The starting design is an antibody Fv set against a bacterial transcriptional regulator of the ArsR family.

Target: MPSTTSQSERLARAFKALSNPNRLRIYQQIKQARVSEMTDSGCKLVDFINSLKVGAPTVSHHIKELVNAGLIRVEKEGKFVTCHLEEDMQWELRAFLDE

Starting design: VH: QVQLVQSGAEVKKPGASVKVSCKAFGYTLTNEPLHWVRQAPGQGLEWVGWILTSSGLTNYAQKFQGRVTMTRDTSISTAYMELSRLRSDDTAVYYCARVKVGFDLFDIWGQGTMVTVSS VL: DIQMTQSPSSVSASVGDRVTIACRASESIGDRLNWYQQRPGKAPQLLIYAASRLQSGVPSRFSGSGSGTDFTLTINSLQPEDFATYYCQQLNYLSSTFGGGTKLEIK

Antibody residues carry HC (heavy chain) or LC (light chain), and unprefixed residues are the target's. Numbering is sequential along each chain.

The Fv sits on the helix bearing Glu87, Asp88, Trp91 and Arg94. HC Pro33, HC Trp50, HC Leu52, HC Val99 and LC Leu91 help surround Trp91, while CDR-H3 also reaches the loop from Arg34 to Glu37. All structures and binding outcomes here are computed, not measured.

## Mutant 1: HC 31

Problem: What does mutating HC asparagine 31 to histidine do in CDR-H1?

Solution: Predicted affinity is higher, and this becomes the working design. Histidine keeps asparagine's contact with Arg73 and its backbone hydrogen bond to Glu87. It adds a hydrogen bond to Glu86, which may outweigh the loss of one between HC Val101 and Glu87.

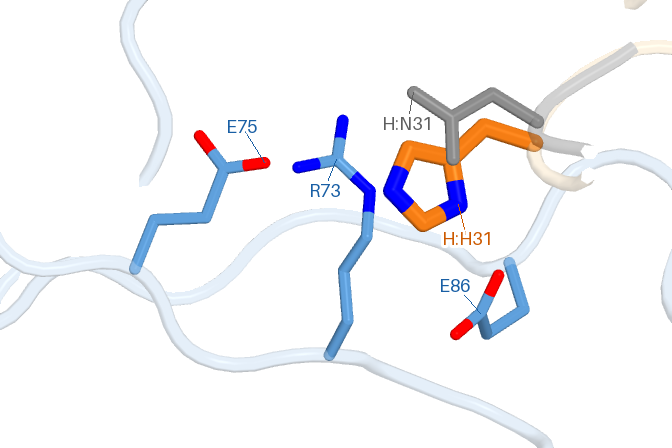
HC asparagine 31 (gray) to histidine (orange), with target residues Arg73, Glu75 and Glu86 in blue. The close-ups each come from a single predicted structure, whose polar contacts are dashed; the text follows the consensus of the predictions, so the two can differ.

## Mutant 2: HC 33 and LC 91

Problem: What about HC proline 33 to alanine in CDR-H1, with LC leucine 91 to phenylalanine in CDR-L3?

Solution: Predicted affinity is far lower, with no reliable binding pose. Both original residues touch Trp91, and the proline also meets Glu87 and Asp88. Either size change could spoil that fit.

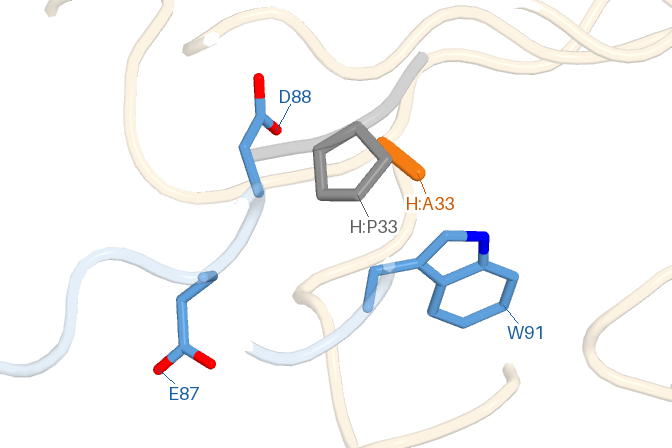
HC proline 33 to alanine, overlaid on the earlier pose beside Glu87, Asp88 and Trp91.

## Mutant 3: HC 100 and LC 53

Problem: How does HC lysine 100 to arginine in CDR-H3 fare alongside LC arginine 53 to serine in CDR-L2?

Solution: The pair has higher predicted affinity, and both mutations join the working design. Lysine rests against Glu37, whereas HC Arg100 forms a salt bridge with Glu87, despite lying near positive Arg34. Backbone hydrogen bonds also appear from HC His31 to Asp88 and HC Val101 to Glu87. LC 53 makes no steady contact either way, so the new arginine is the likelier contributor, though it is not tested alone.

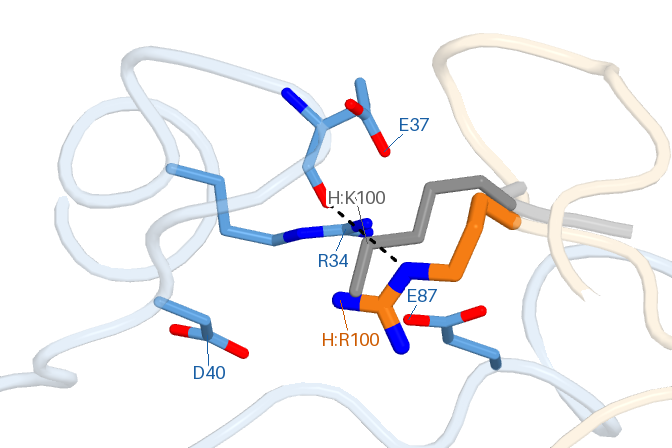
HC lysine 100 to arginine, with Arg34, Glu37, Asp40 and Glu87.

## Mutant 4: HC 31

Problem: What follows from HC histidine 31 to tyrosine?

Solution: Predicted affinity is lower. Tyrosine retains the Arg73 contact and the backbone bonds but loses the hydrogen bond to Glu86. Histidine's smaller ring probably suits this polar patch better.

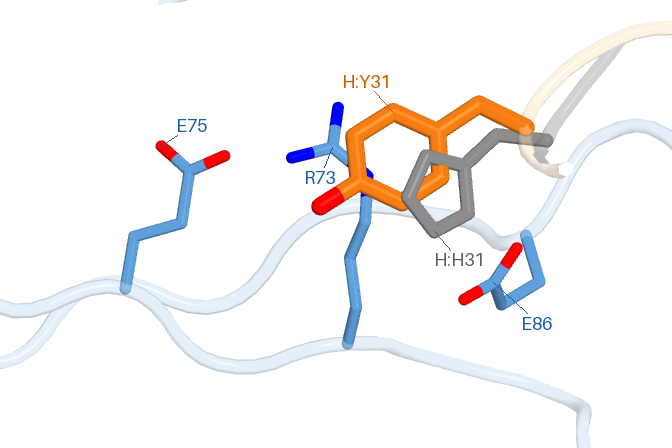
HC histidine 31 to tyrosine, near Arg73, Glu75 and Glu86.

## Mutant 5: HC 55 and HC 101

Problem: What if HC serine 55 to arginine in CDR-H2 accompanies HC valine 101 to serine in CDR-H3?

Solution: Predicted affinity falls sharply, and the pose becomes uncertain. HC Ser55 lies against Arg10, where another arginine might be repelled. HC Val101 touches Glu87, Gln90 and Trp91, and serine offers less nonpolar surface. The two effects cannot be separated.

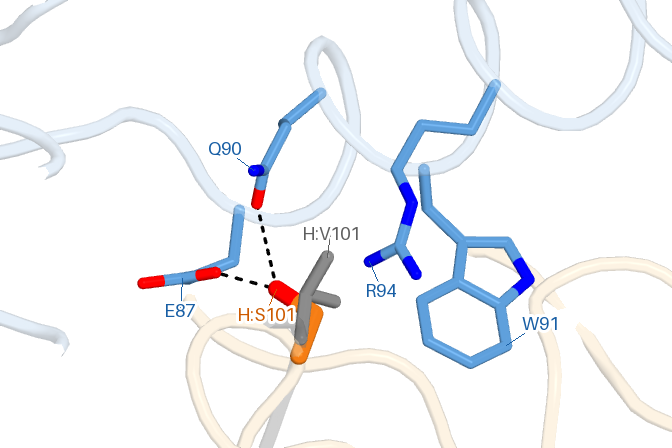
HC valine 101 to serine, with Glu87, Gln90, Trp91 and Arg94.

## Mutant 6: HC 100

Problem: What does a charge reversal, HC arginine 100 to aspartate, do?

Solution: It gives much lower predicted affinity. Aspartate trades the Glu87 salt bridge for one with Arg34. Meanwhile HC Phe103 loses Arg34, and HC Leu105 and LC Gln55 lose Glu37. The site's acidic residues seem to matter more than pairing with Arg34.

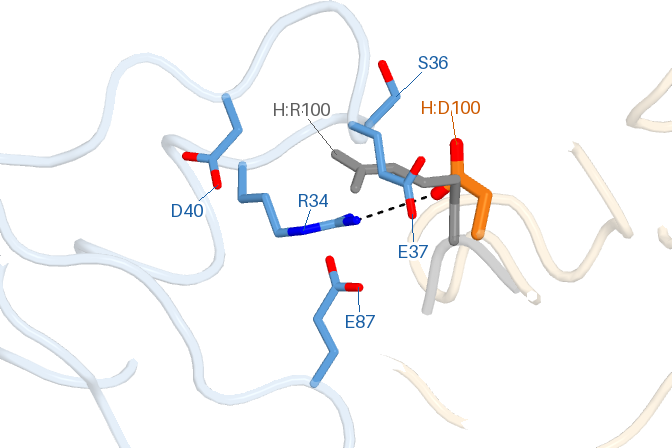
HC arginine 100 to aspartate, among Arg34, Glu37, Asp40 and Glu87.

## Mutant 7: HC 103 and LC 49

Problem: How about HC phenylalanine 103 to glutamine in CDR-H3, plus LC tyrosine 49 to asparagine in the framework?

Solution: Predicted affinity drops. Phenylalanine covers Arg34, Ser36 and Glu37, while glutamine meets Met38 instead. LC 49 loses its faint contact with Glu37, and the HC Arg100 salt bridge to Glu87 disappears. The phenyl ring may brace CDR-H3, but either mutation could contribute.

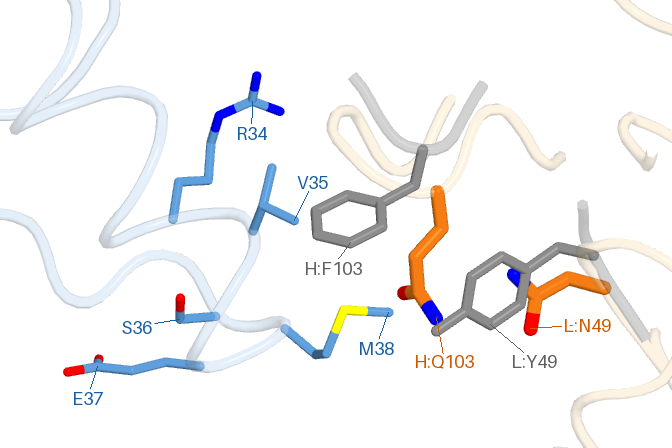
HC phenylalanine 103 to glutamine and LC tyrosine 49 to asparagine, beside Arg34 through Met38.

## Mutant 8: HC 101

Problem: What happens with HC valine 101 to glycine?

Solution: Predicted affinity is about unchanged, and the working design keeps valine. Glycine gives up the packing against Glu87, Gln90 and Trp91 and only grazes Arg34 and Glu87, while HC His31 loses hydrogen bonds. The contacts do not explain why this costs so little.

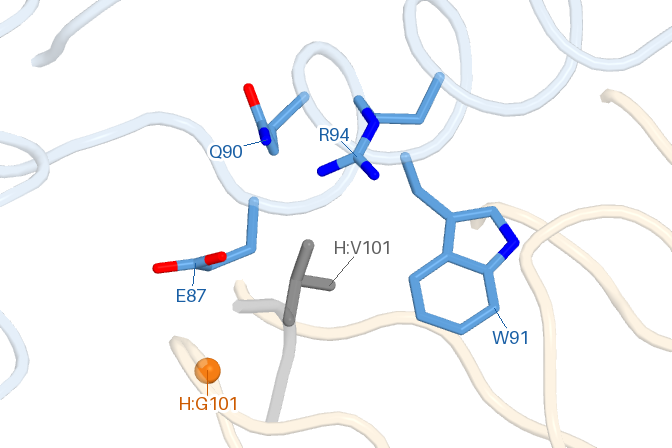
HC valine 101 to glycine, with Glu87, Gln90, Trp91 and Arg94.

## Mutant 9: HC 32 and HC 100

Problem: What if HC glutamate 32 to histidine, in CDR-H1, is combined with HC arginine 100 to aspartate?

Solution: The combination lowers predicted affinity. Aspartate again pairs with Arg34 and now sits near negative Glu87. Histidine replaces another acid close to Glu87 and hydrogen bonds to that residue. The drop is smaller than with aspartate alone, suggesting that histidine compensates in part.

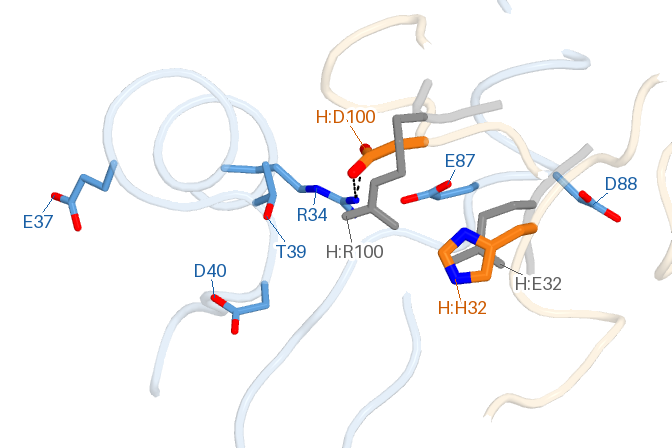
HC glutamate 32 to histidine and HC arginine 100 to aspartate, near Arg34, Glu37, Glu87 and Asp88.

## Mutant 10: HC 31

Problem: How does HC histidine 31 to aspartate fare?

Solution: Predicted affinity is far lower, and no dependable pose emerges. Histidine bonds to Glu86 and the backbone of Glu87 and Asp88. This acidic run plausibly repels aspartate, even with Arg73 nearby.

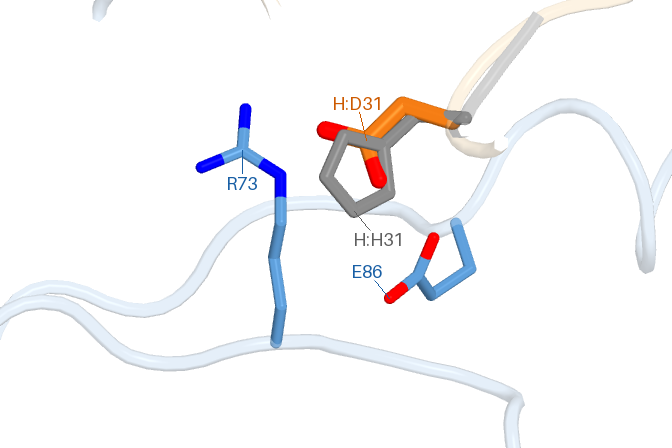
HC histidine 31 to aspartate, with Arg73 and Glu86.

## Mutant 11: HC 53 and LC 91

Problem: What comes of HC threonine 53 to arginine in CDR-H2, with LC leucine 91 to phenylalanine?

Solution: A large fall in predicted affinity follows, leaving the pose unresolved. Threonine hydrogen bonds to Asp88 and leucine touches Trp91, so bulkier residues could crowd either spot. The phenylalanine is shared with mutant 2, which makes it suspect without isolating it.

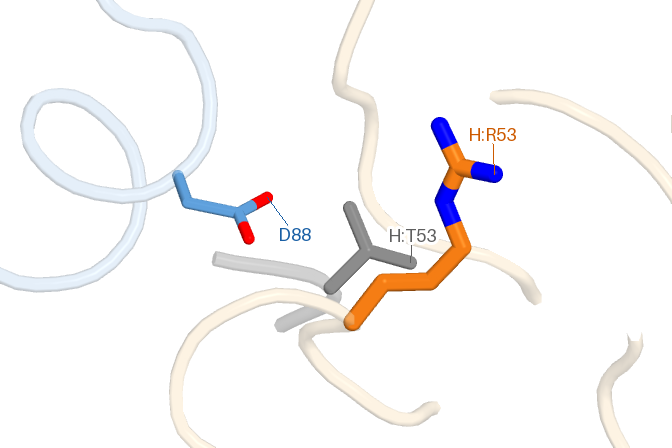
HC threonine 53 to arginine, beside Asp88.

## Mutant 12: HC 101

Problem: What is the effect of HC valine 101 to glutamate?

Solution: Predicted affinity is lower. Glutamate leaves valine's Gln90 and Trp91 contacts for a salt bridge with Arg73 and a hydrogen bond to His84. HC Arg100 loses its bridge to Glu87, so the rearrangement appears to cost more than the new bonds return.

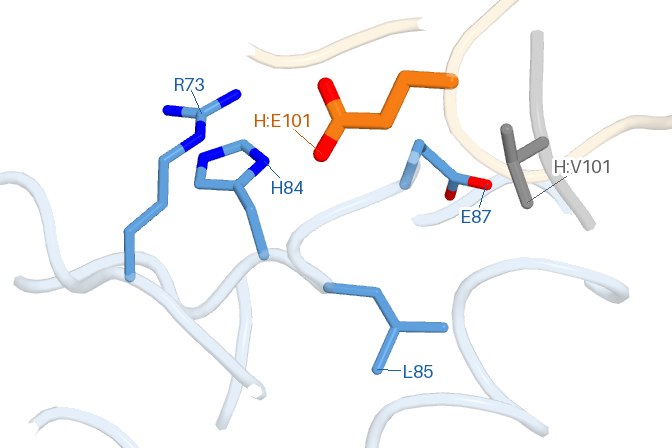
HC valine 101 to glutamate, with the earlier binder overlaid on the new pose near Arg73, His84 and Glu87.

## Mutant 13: HC 52

Problem: What does HC leucine 52 to phenylalanine do in CDR-H2?

Solution: Predicted affinity is much lower, and the Fv cannot be placed reliably. Leucine nestles among Asp88, Trp91 and Glu92, where a rigid aromatic ring may not fit.

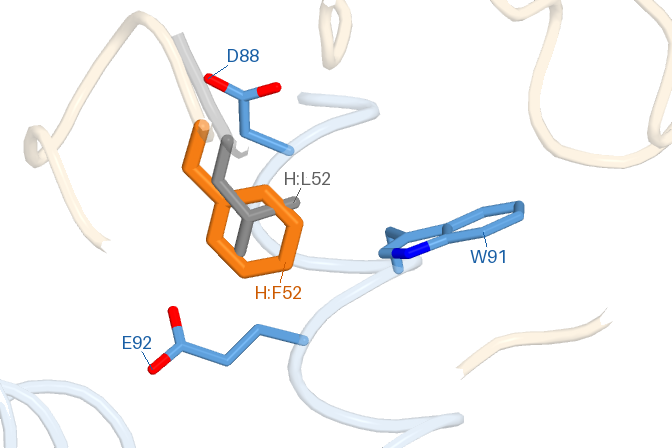
HC leucine 52 to phenylalanine, with Asp88, Trp91 and Glu92.

## Mutant 14: HC 31 and HC 99

Problem: What if HC histidine 31 to tyrosine comes with HC valine 99 to threonine in CDR-H3?

Solution: Together they give far lower predicted affinity. Tyrosine keeps the Arg73 contact but none of histidine's hydrogen bonds, while threonine, like valine, touches Trp91. The loss exceeds that of tyrosine alone, suggesting that a hydroxyl at HC 99 suits this nonpolar contact poorly.

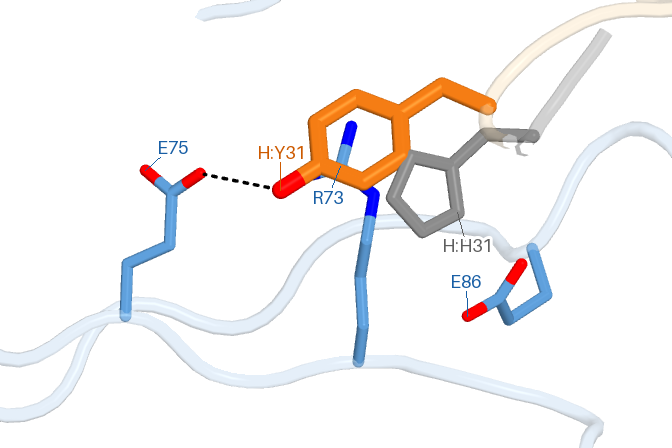
HC histidine 31 to tyrosine, beside Arg73, Glu75 and Glu86.

## Mutant 15: HC 50

Problem: How does HC tryptophan 50 to leucine play out in CDR-H2?

Solution: Predicted affinity drops steeply, with no trustworthy pose. The tryptophan lies against Trp91, and leucine probably cannot replace its broad aromatic surface.

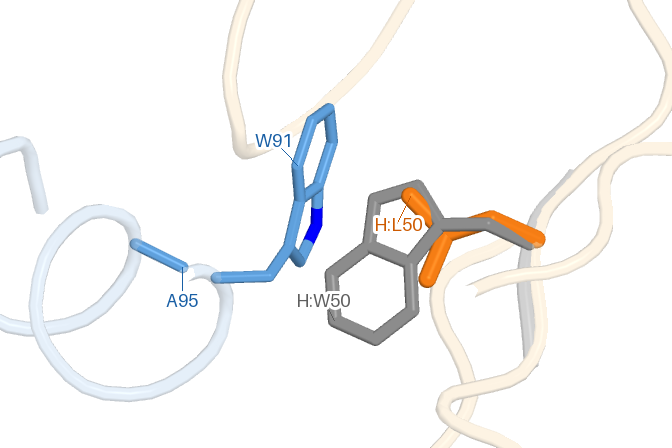
HC tryptophan 50 to leucine, overlaid on the earlier pose beside Trp91 and Ala95.

## Mutant 16: HC 52

Problem: What about HC leucine 52 to asparagine?

Solution: This mutant has far lower predicted affinity and no settled pose. Asparagine is close to leucine in size but polar, likely a poor partner for Trp91. Taken with mutant 13, this suggests that both shape and hydrophobicity matter here.

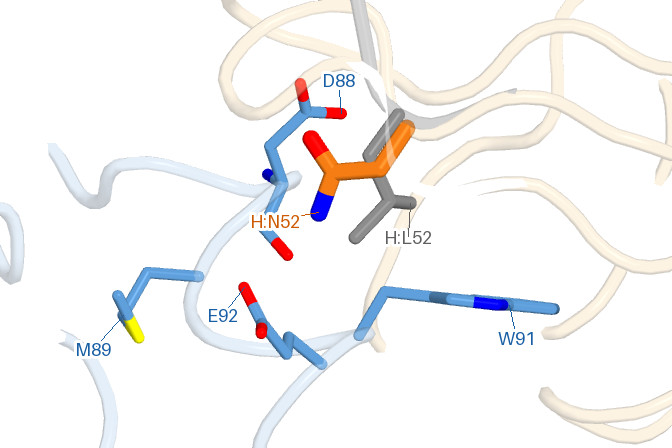
HC leucine 52 to asparagine, overlaid on the earlier pose near Asp88, Trp91 and Glu92.

## Mutant 17: HC 32 and LC 93

Problem: What results from HC glutamate 32 to histidine with LC tyrosine 93 to proline in CDR-L3?

Solution: Predicted affinity is far higher, and both mutations enter the working design. Histidine replaces a like-charge encounter with Glu87 by a hydrogen bond. Proline keeps tyrosine's packing against Trp91, Arg94 and Ala95 without its hydrogen bonds. HC His31 now bonds to Arg73 in place of Glu86, Glu87 and Asp88. Relief of repulsion fits mutant 9 too, but proline's share is unknown.

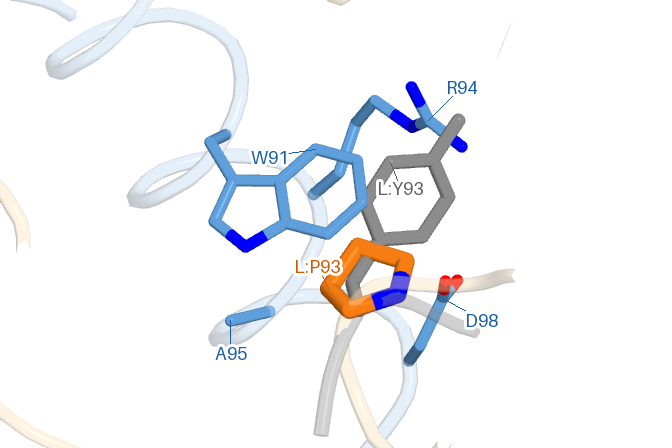
LC tyrosine 93 to proline, with Trp91, Arg94, Ala95 and Asp98.

## What this target wants

Mutant 17 is the best design overall, with far higher predicted affinity than the start and a confidently modelled interface. It carries HC His31, HC His32, HC Arg100, LC Ser53 and LC Pro93.

Final design: VH: QVQLVQSGAEVKKPGASVKVSCKAFGYTLTHHPLHWVRQAPGQGLEWVGWILTSSGLTNYAQKFQGRVTMTRDTSISTAYMELSRLRSDDTAVYYCARVRVGFDLFDIWGQGTMVTVSS VL: DIQMTQSPSSVSASVGDRVTIACRASESIGDRLNWYQQRPGKAPQLLIYAASSLQSGVPSRFSGSGSGTDFTLTINSLQPEDFATYYCQQLNPLSSTFGGGTKLEIK

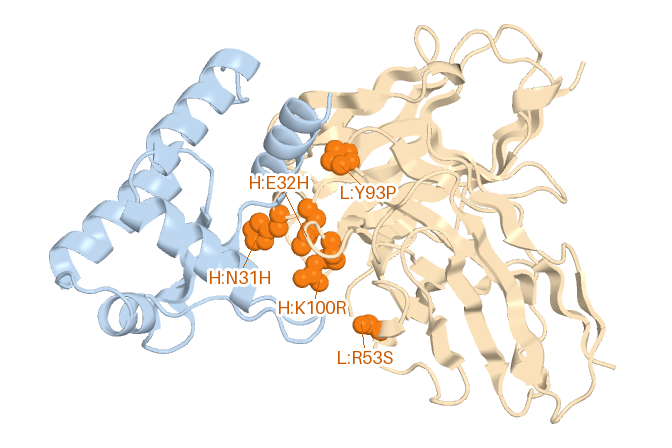
The final complex, with the target pale blue, the binder pale orange and side chains that differ from the start as orange spheres.

The predictions favor a snug, nonpolar pocket around Trp91: tryptophan at HC 50, leucine at HC 52 and probably valine at HC 99. HC Pro33, LC Leu91 and LC Pro93 also line it, and HC Phe103 covers the neighboring loop, though these four are tested only in paired mutations.

Around the acidic stretch from Glu86 to Asp88, they favor hydrogen bond donors and positive charge: histidine at HC 31 and HC 32, and arginine at HC 100, which finally bridges both Asp40 and Glu87. Small, polar HC Thr53 and HC Ser54 hold Asp88, while HC Asp104 pairs with Arg94. HC 101 accepts valine or glycine.

They disfavor acids at HC 31, HC 100 and HC 101, and probably HC 32, even where a new salt bridge forms. They also argue against tyrosine at HC 31, trimming HC Trp50 to leucine, and making HC Leu52 bulkier or polar.